A tryptophan on a loop, with its broad, flat ring, is the most distinctive residue of this site on a cyclophilin-like domain-containing protein from Pseudomonadota. The binder is a 93-residue minibinder. All structures and changes in binding described here come from a computer model, not from experiments.

Target sequence: MKILFSFADQSFTATMDDTPSSRDLWDMLPLDLTAQDFSTNEKIATLPRKLSEEGAGPFTNPQPGDLCTYTPWGNLALFHAPYSYSPDLIRLGRLDGGVDPLRVRGTYPLHVSRLP

Starting binder: GEAYEFDNDDFTLFIRMAKDDDKYKLQVHMILKYDDDDDPVATISITAYFDGDDIVFYDETIYPFDDDGLDIYEEYKDEIYDLVEEAVEEAKQ

This is the structural model for those sequences.
């Protein structure tokens, strides 16, 4: 499963893990969201509903470029700098390229679609 | 959900909070300041609730970025909790 993000005048792709949470996101695409900054390392975008947490558990090796959901808010969390694991995060996949598109501070429209 | 940012000479806290029934689930990102650089220290997960007018914290877990992160967190813990308490009070209103 691959998804396409359109953010400002840029686009980038992510490769999704094969998990109930990731399939739940896939099944609701396409989405028109709003991406904004949280902290120094994260873009967030509110989803229309929370994703399934079925079978979710701890993950290792958090890295910049990880795509997660933050379960208490039910948002996408796109990390563009080092971050720490938290039990409130479920990792959904990874960006295929670098994280530079996400480092533009501010609030922007975010279109999310399935990549053929 | 509600987000808070607290900034002083030594560090910045980014706090995000979600209310779940009578409880507040918090995630706190601590960033230590330098002249030309910001250093991530730790992510702190905490749950809070009110016992009357008093805030009670539980389920605290510290996720330091490296070995030094835990020591730095412990050095500033009292200040961190004062700010977290302020955020929880504001969210109640």
């Amino acid at each position: 499963m691959k998804i396409l993000f359109s953010f400002a005048d840029q686009s980038f792709t992510a490769t999704m893990d094969d998990t109930p949470s990731s399939r739940d996101l896939w099944d609701m695409l396409p989405l028109d969201l709003t991406a904004q900054d949280f902290s120094t390392n994260e873009k967030i975008a509110t989803l229309p509903r929370k994703l399934s947490e079925e079978g979710a558990g701890p993950f290792t090796n958090p890295q910049p470029g990880d795509l997660c959901t933050y379960t208490p808010w039910g948002n996408l969390a796109l990390f563009h700098a080092p971050y720490s694991y938290s039990p409130d995060l479920i990792r959904l996949g990874r960006l295929d390229g670098g994280v530079d598109p996400l480092r533009v501070r501010g609030t922007y429209p975010l279109h999310v679609s399935r990549l053929p | 959900g509600e987000a808070y940012e607290f900034d002083n000479d030594d560090f910045t806290l980014f706090i995000r909070m979600a209310k779940d029934d009578d409880k507040y689930k918090l995630q706190v990102h601590m960033i230590l300041k330098y002249d030309d650089d910001d250093d991530p220290v730790a992510t702190i997960s905490i749950t809070a609730y009110f016992d009357g007018d008093d805030i009670v914290f539980y389920d605290e877990t510290i996720y330091p970025f490296d070995d030094d992160g835990l020591d730095i967190y412990e050095e500033y813990k009292d200040e961190i909790y004062d700010l977290v308490e302020e955020a929880v009070e504001e969210a109640k209103q």

That tryptophan is the target's W73. Each variant is compared with its parent, the best design up to that point. Mutations are always in the binder.

## Variant 1

What does A to V at position 18 do?

Prediction: It is expected to reduce affinity greatly, so the parent stays. A18, on the binder's second strand, rests against target P72. With valine, the model cannot place the binder reliably. The likely reason is that the space beside the proline fits a methyl group but nothing bulkier.

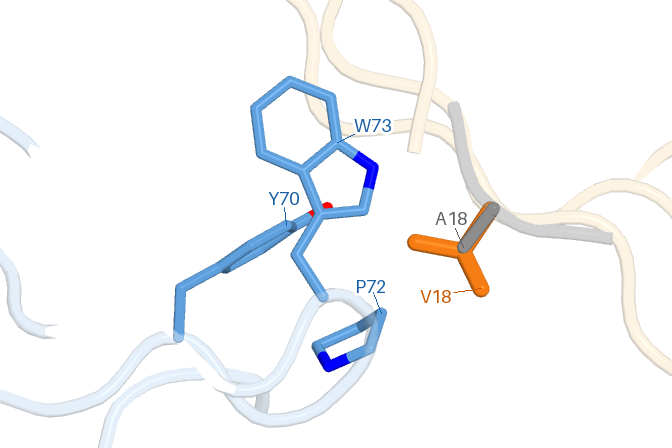
A to V at position 18, laid onto the parent's pose near Y70, P72 and W73, with the old side chain gray, the new one orange and target residues blue. In every panel, a dashed line is a polar contact in that particular model; some don't hold up in repeat predictions, and the text doesn't count them.

## Variant 2

How does the binder fare with R to S at position 16 and F to L at position 65?

Prediction: The pair is strongly disfavored by the calculation and is dropped. In the parent, R16 lies against target F38, Y70 and W73 and forms a salt bridge with E42, while the loop residue F65 touches target P82, Y83 and S84. The variant has no dependable binding mode. Serine lacks arginine's reach and charge, but this result cannot separate the two mutations.

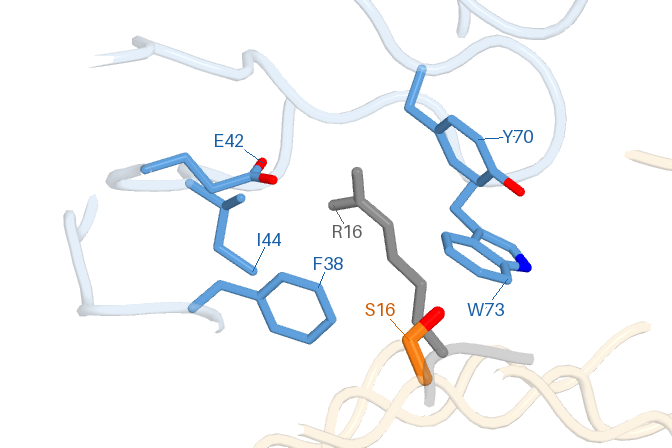
R to S at position 16, with target F38, E42, I44, Y70 and W73.

## Variant 3

What follows from M to I at position 17 together with D to K at position 20?

Prediction: This variant is predicted to bind more tightly and becomes the parent. Both positions lie on the second strand. Residue 17 keeps its backbone hydrogen bond to target W73, and residue 20 has no lasting target contact before or after. Elsewhere, binder D39 now meets target P82, and binder P40 meets N41. The benefit may be indirect, and neither mutation can be credited alone.

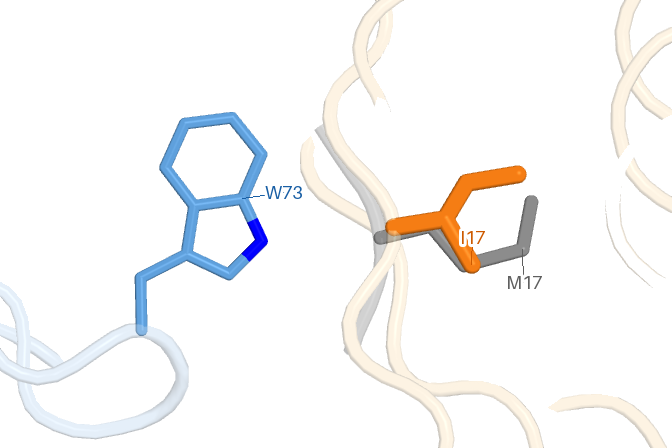
M to I at position 17, with target W73.

## Variant 4

What is the effect of F to L at position 14 plus Y to F at position 63?

Prediction: Together they are predicted to impair binding severely, and neither is kept. F14, on the second strand, covers target F38, S39 and T40. Y63, on the sixth, lies against Y85 and P87 and makes a backbone hydrogen bond to S84. The variant loses a ring at one position and a hydroxyl at the other, and its placement is uncertain. Either loss could be responsible.

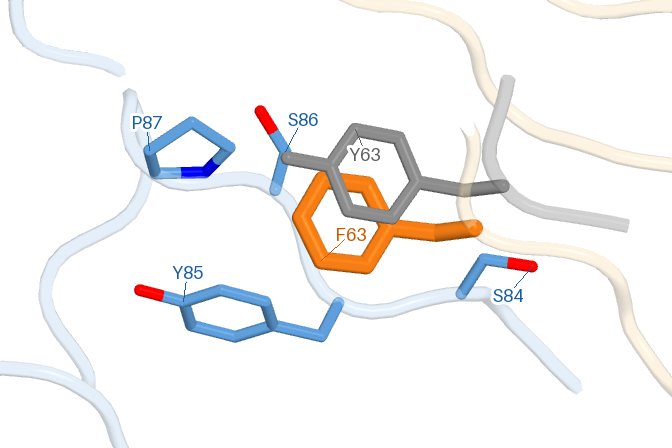
Y to F at position 63, with target S84, Y85, S86 and P87.

## Variant 5

How does I to V at position 17 compare?

Prediction: The two designs are about level by the score, so I17 remains. Valine preserves the hydrogen bond to target W73. That bond comes from the backbone, which probably explains why a slightly shorter side chain makes little difference.

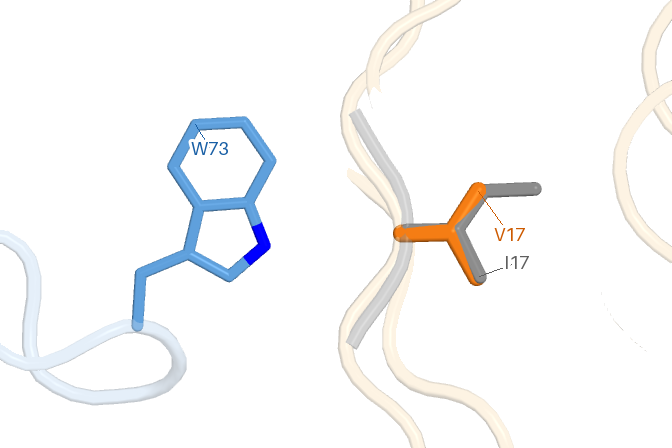
I to V at position 17, with target W73.

## Variant 6

What happens with R to L at position 16?

Prediction: The variant is far inferior by the score and is set aside. Leucine still touches target F38, Y70 and W73, but the salt bridge to E42 is gone. Binder F14 also loses target T40, and I17 loses its bond to W73. New hydrogen bonds from binder T43 to S84 and S45 to D88 do not compensate. Nonpolar contact seems insufficient here without a charge to pair with E42.

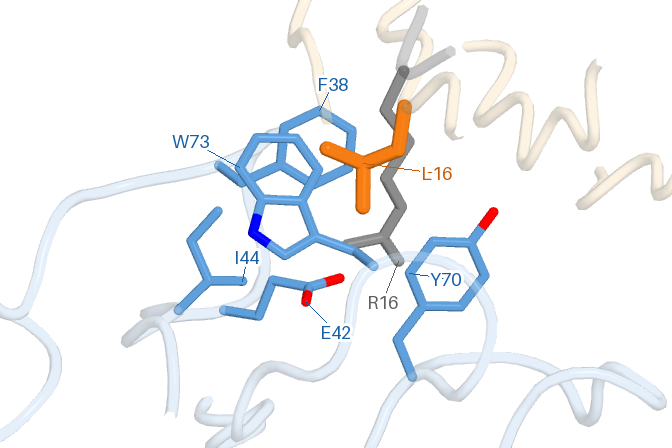
R to L at position 16, with target F38, E42, I44, Y70 and W73.

## Variant 7

How does F to Q at position 14 affect the complex?

Prediction: The binder is predicted to bind much more weakly, and F14 stays. The phenylalanine lies over target F38, S39 and T40, whereas the glutamine variant finds no convincing position. A flexible, polar amide is probably a poor substitute for a flat ring next to the aromatic F38.

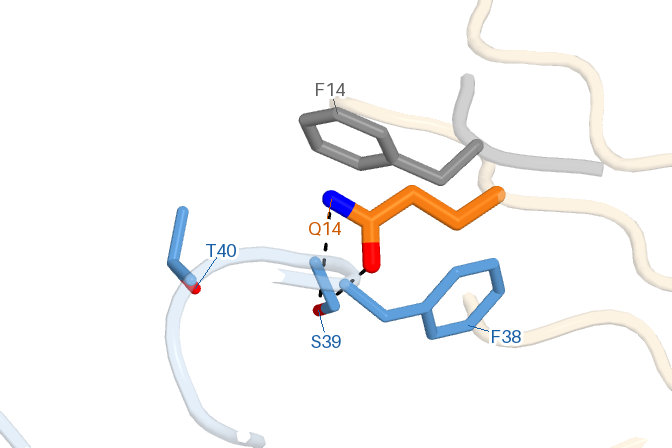
F to Q at position 14, with target F38, S39 and T40.

## Variant 8

What comes of H to S at position 29?

Prediction: This mutation is expected to reduce affinity and is not retained. H29, on the third strand, touches target F38 and S39 and hydrogen-bonds to S39. Serine makes no consistent target contact, and the binder's F14 and P40 lose F38 and N41, respectively. Although serine can form hydrogen bonds, it appears too short to do so here.

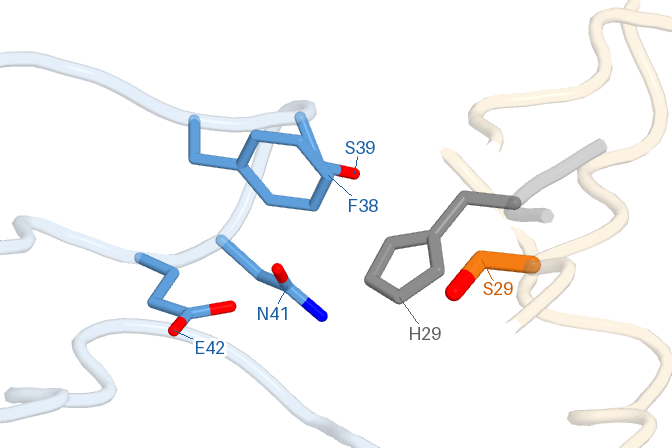
H to S at position 29, with target F38, S39, N41 and E42.

## Variant 9

What does the model make of A to L at position 3?

Prediction: Leucine is predicted to improve binding and is carried forward. On the first strand, A3 touches only target W73, while L3 also reaches Q36 and I44. Binder T43 gains a hydrogen bond to S84. The binder gives up the I17 bond to W73, the Q27 bond to S86 and the P40 contact with N41. Fuller coverage of the nonpolar surface around I44 and W73 plausibly outweighs those losses.

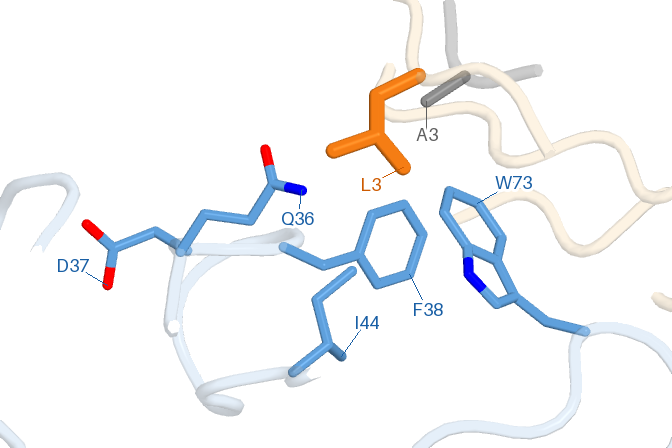
A to L at position 3, with target Q36, D37, F38, I44 and W73.

## Variant 10

What is the outcome of A to R at position 18?

Prediction: Arginine is heavily disfavored by the calculation, and alanine stays. In this parent, A18 sits against both P72 and W73 of the target. As with valine, the replacement leaves no trustworthy model of the complex. Two chemically different substitutes share this outcome, which points to lack of room.

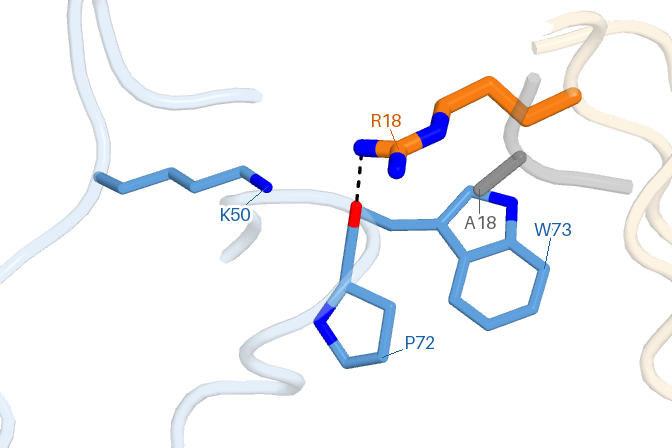
A to R at position 18, with target K50, P72 and W73.

## Variant 11

How does the design respond to F to I at position 14?

Prediction: A large drop in affinity is expected, so the parent is unchanged. The phenylalanine's contacts with target F38, S39 and T40 give way to an uncertain placement of the binder. Isoleucine is hydrophobic too, which suggests that shape matters here as well as nonpolar character.

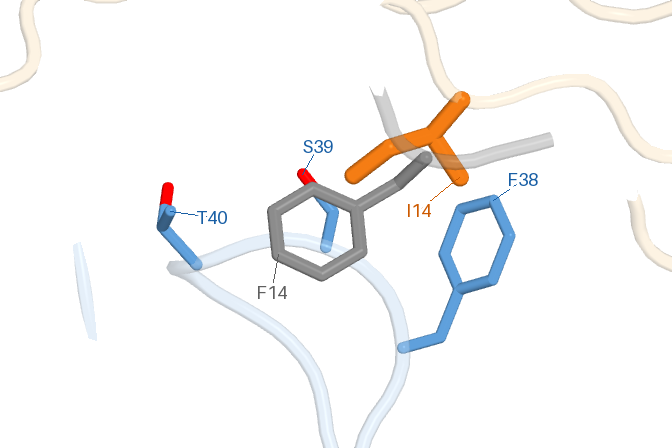
F to I at position 14, with target F38, S39 and T40.

## Variant 12

What about F to V at position 14?

Prediction: Valine is predicted to impair binding greatly and is discarded. It still touches target F38 and S39 but no longer T40, and binder L3 loses Q36 and I44. The smaller side chain may let the binder shift, loosening contacts beyond the mutated position.

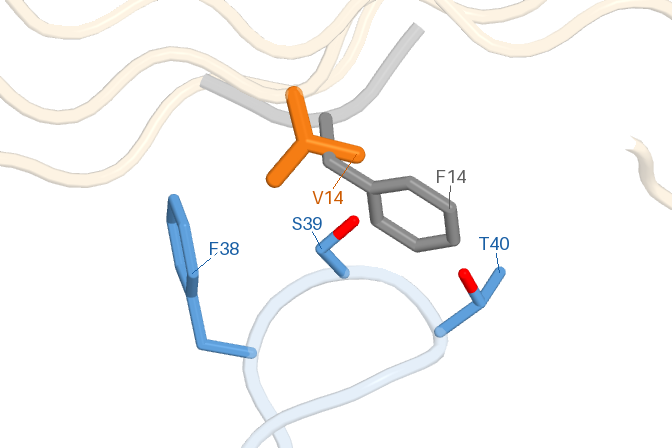
F to V at position 14, with target F38, S39 and T40.

## Variant 13

What does F to L at position 14 do on its own?

Prediction: This design is far inferior by the score, and F14 is retained. The ring's fit over target F38, S39 and T40 is again replaced by an unreliable pose. This mutation could therefore account for the result of variant 4, leaving the effect of Y to F at position 63 unknown.

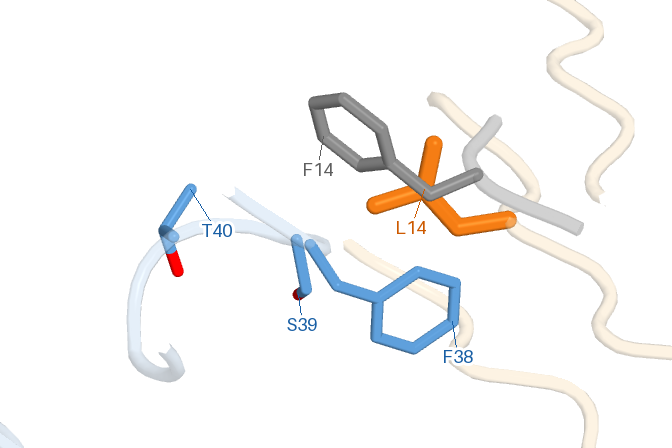
F to L at position 14, with target F38, S39 and T40.

## Variant 14

What results from I to N at position 31?

Prediction: The variant is predicted to bind far more weakly and is not adopted. I31, on the third strand, rests against target T40, and asparagine hydrogen-bonds to that residue instead. However, binder D38 loses both its packing and its backbone bond with T40, and binder T43 loses its bond to S84. The new polar contact appears to be a poor trade for a nonpolar one that may steady the nearby binder loop.

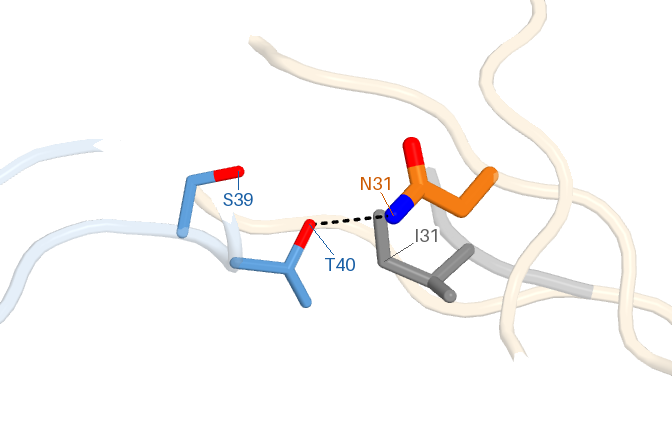
I to N at position 31, with target S39 and T40.

## Variant 15

How does S to N at position 45 change things?

Prediction: Asparagine is expected to enhance affinity, and this variant becomes the parent. Residue 45, on the fourth strand, only grazes target S86 and D88 both before and after, while binder D38 stops packing against T40. A longer polar side chain could suit these polar neighbors, but the contacts do not explain the gain.

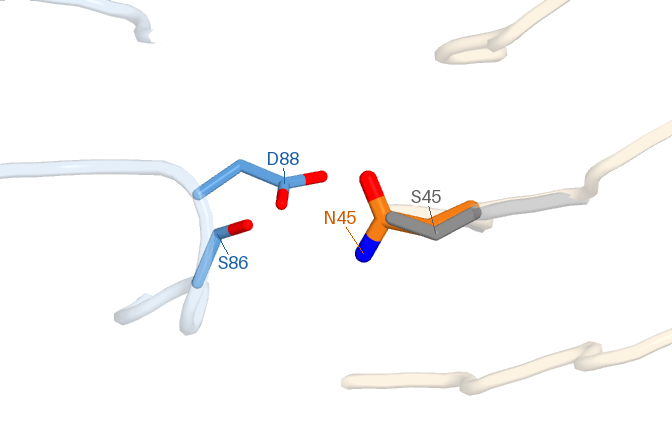
S to N at position 45, with target S86 and D88.

## Variant 16

What happens when D to N at position 39 is combined with F to L at position 65?

Prediction: The combination is favored by the calculation and is kept. Both residues lie in binder loops. D39 only brushes target P82, whereas N39 settles against it. L65 keeps the phenylalanine's contacts with Y83 and S84 and adds P82. Binder L3 trades target Q36 for F38, F14 touches T40, and P40 regains N41.

A neutral amide and a smaller nonpolar side chain may fit better around the proline, though their contributions cannot be separated. Because leucine is accepted here, the loss of R16 is the likelier cause of the result in variant 2.

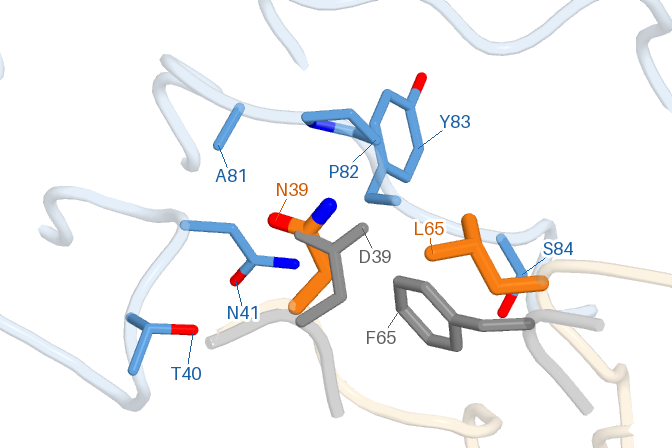
F to L at position 65 and D to N at position 39, with target T40, N41, A81, P82, Y83 and S84.

## The resulting design

Variant 16 is the best design overall. It is predicted to bind far more tightly than the starting binder, and its interface is modelled with confidence. It carries L3, I17, K20, N39, N45 and L65.

Final sequence: GELYEFDNDDFTLFIRIAKKDDKYKLQVHMILKYDDDDNPVATINITAYFDGDDIVFYDETIYPLDDDGLDIYEEYKDEIYDLVEEAVEEAKQ

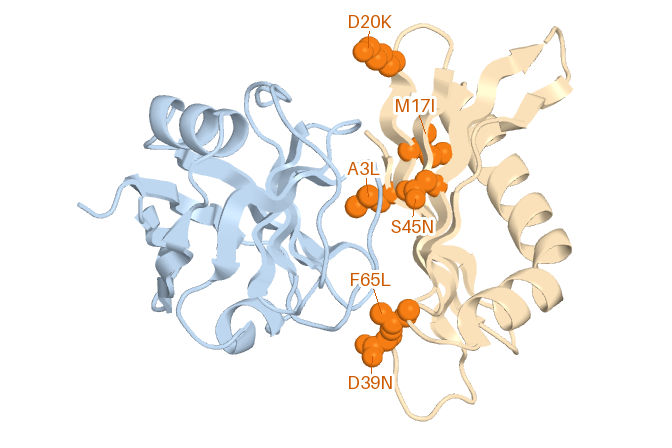
The whole final complex, with the target pale blue, the binder pale orange and the side chains that differ from the start as orange spheres.

## What this target wants

The predictions favor a binder that covers the target's aromatic patch of F38, Y70 and W73. At binder position 16, they favor arginine, which lies along those rings, pairs with E42 and, in the final model, hydrogen-bonds to N75. Position 14 calls for phenylalanine over F38, S39 and T40, although other aromatic residues are untested. Position 3 benefits from leucine reaching I44 and W73, while position 18 appears to need a side chain as small as alanine beside P72.

Around this core, the calculation prefers histidine at 29 for its bond to target S39, nonpolar isoleucine at 31 against T40, and asparagine at 45, which bonds to S86 in the final model. N39 and L65 are favored as a pair around target P82. Binder K25 pairs with D88 and Y63 lies against Y85 and P87, but neither is tested alone.

The changes the predictions advise against are replacing the ring at 14 with an aliphatic or polar side chain, removing the charge at 16, adding bulk at 18, shortening 29 and making 31 polar.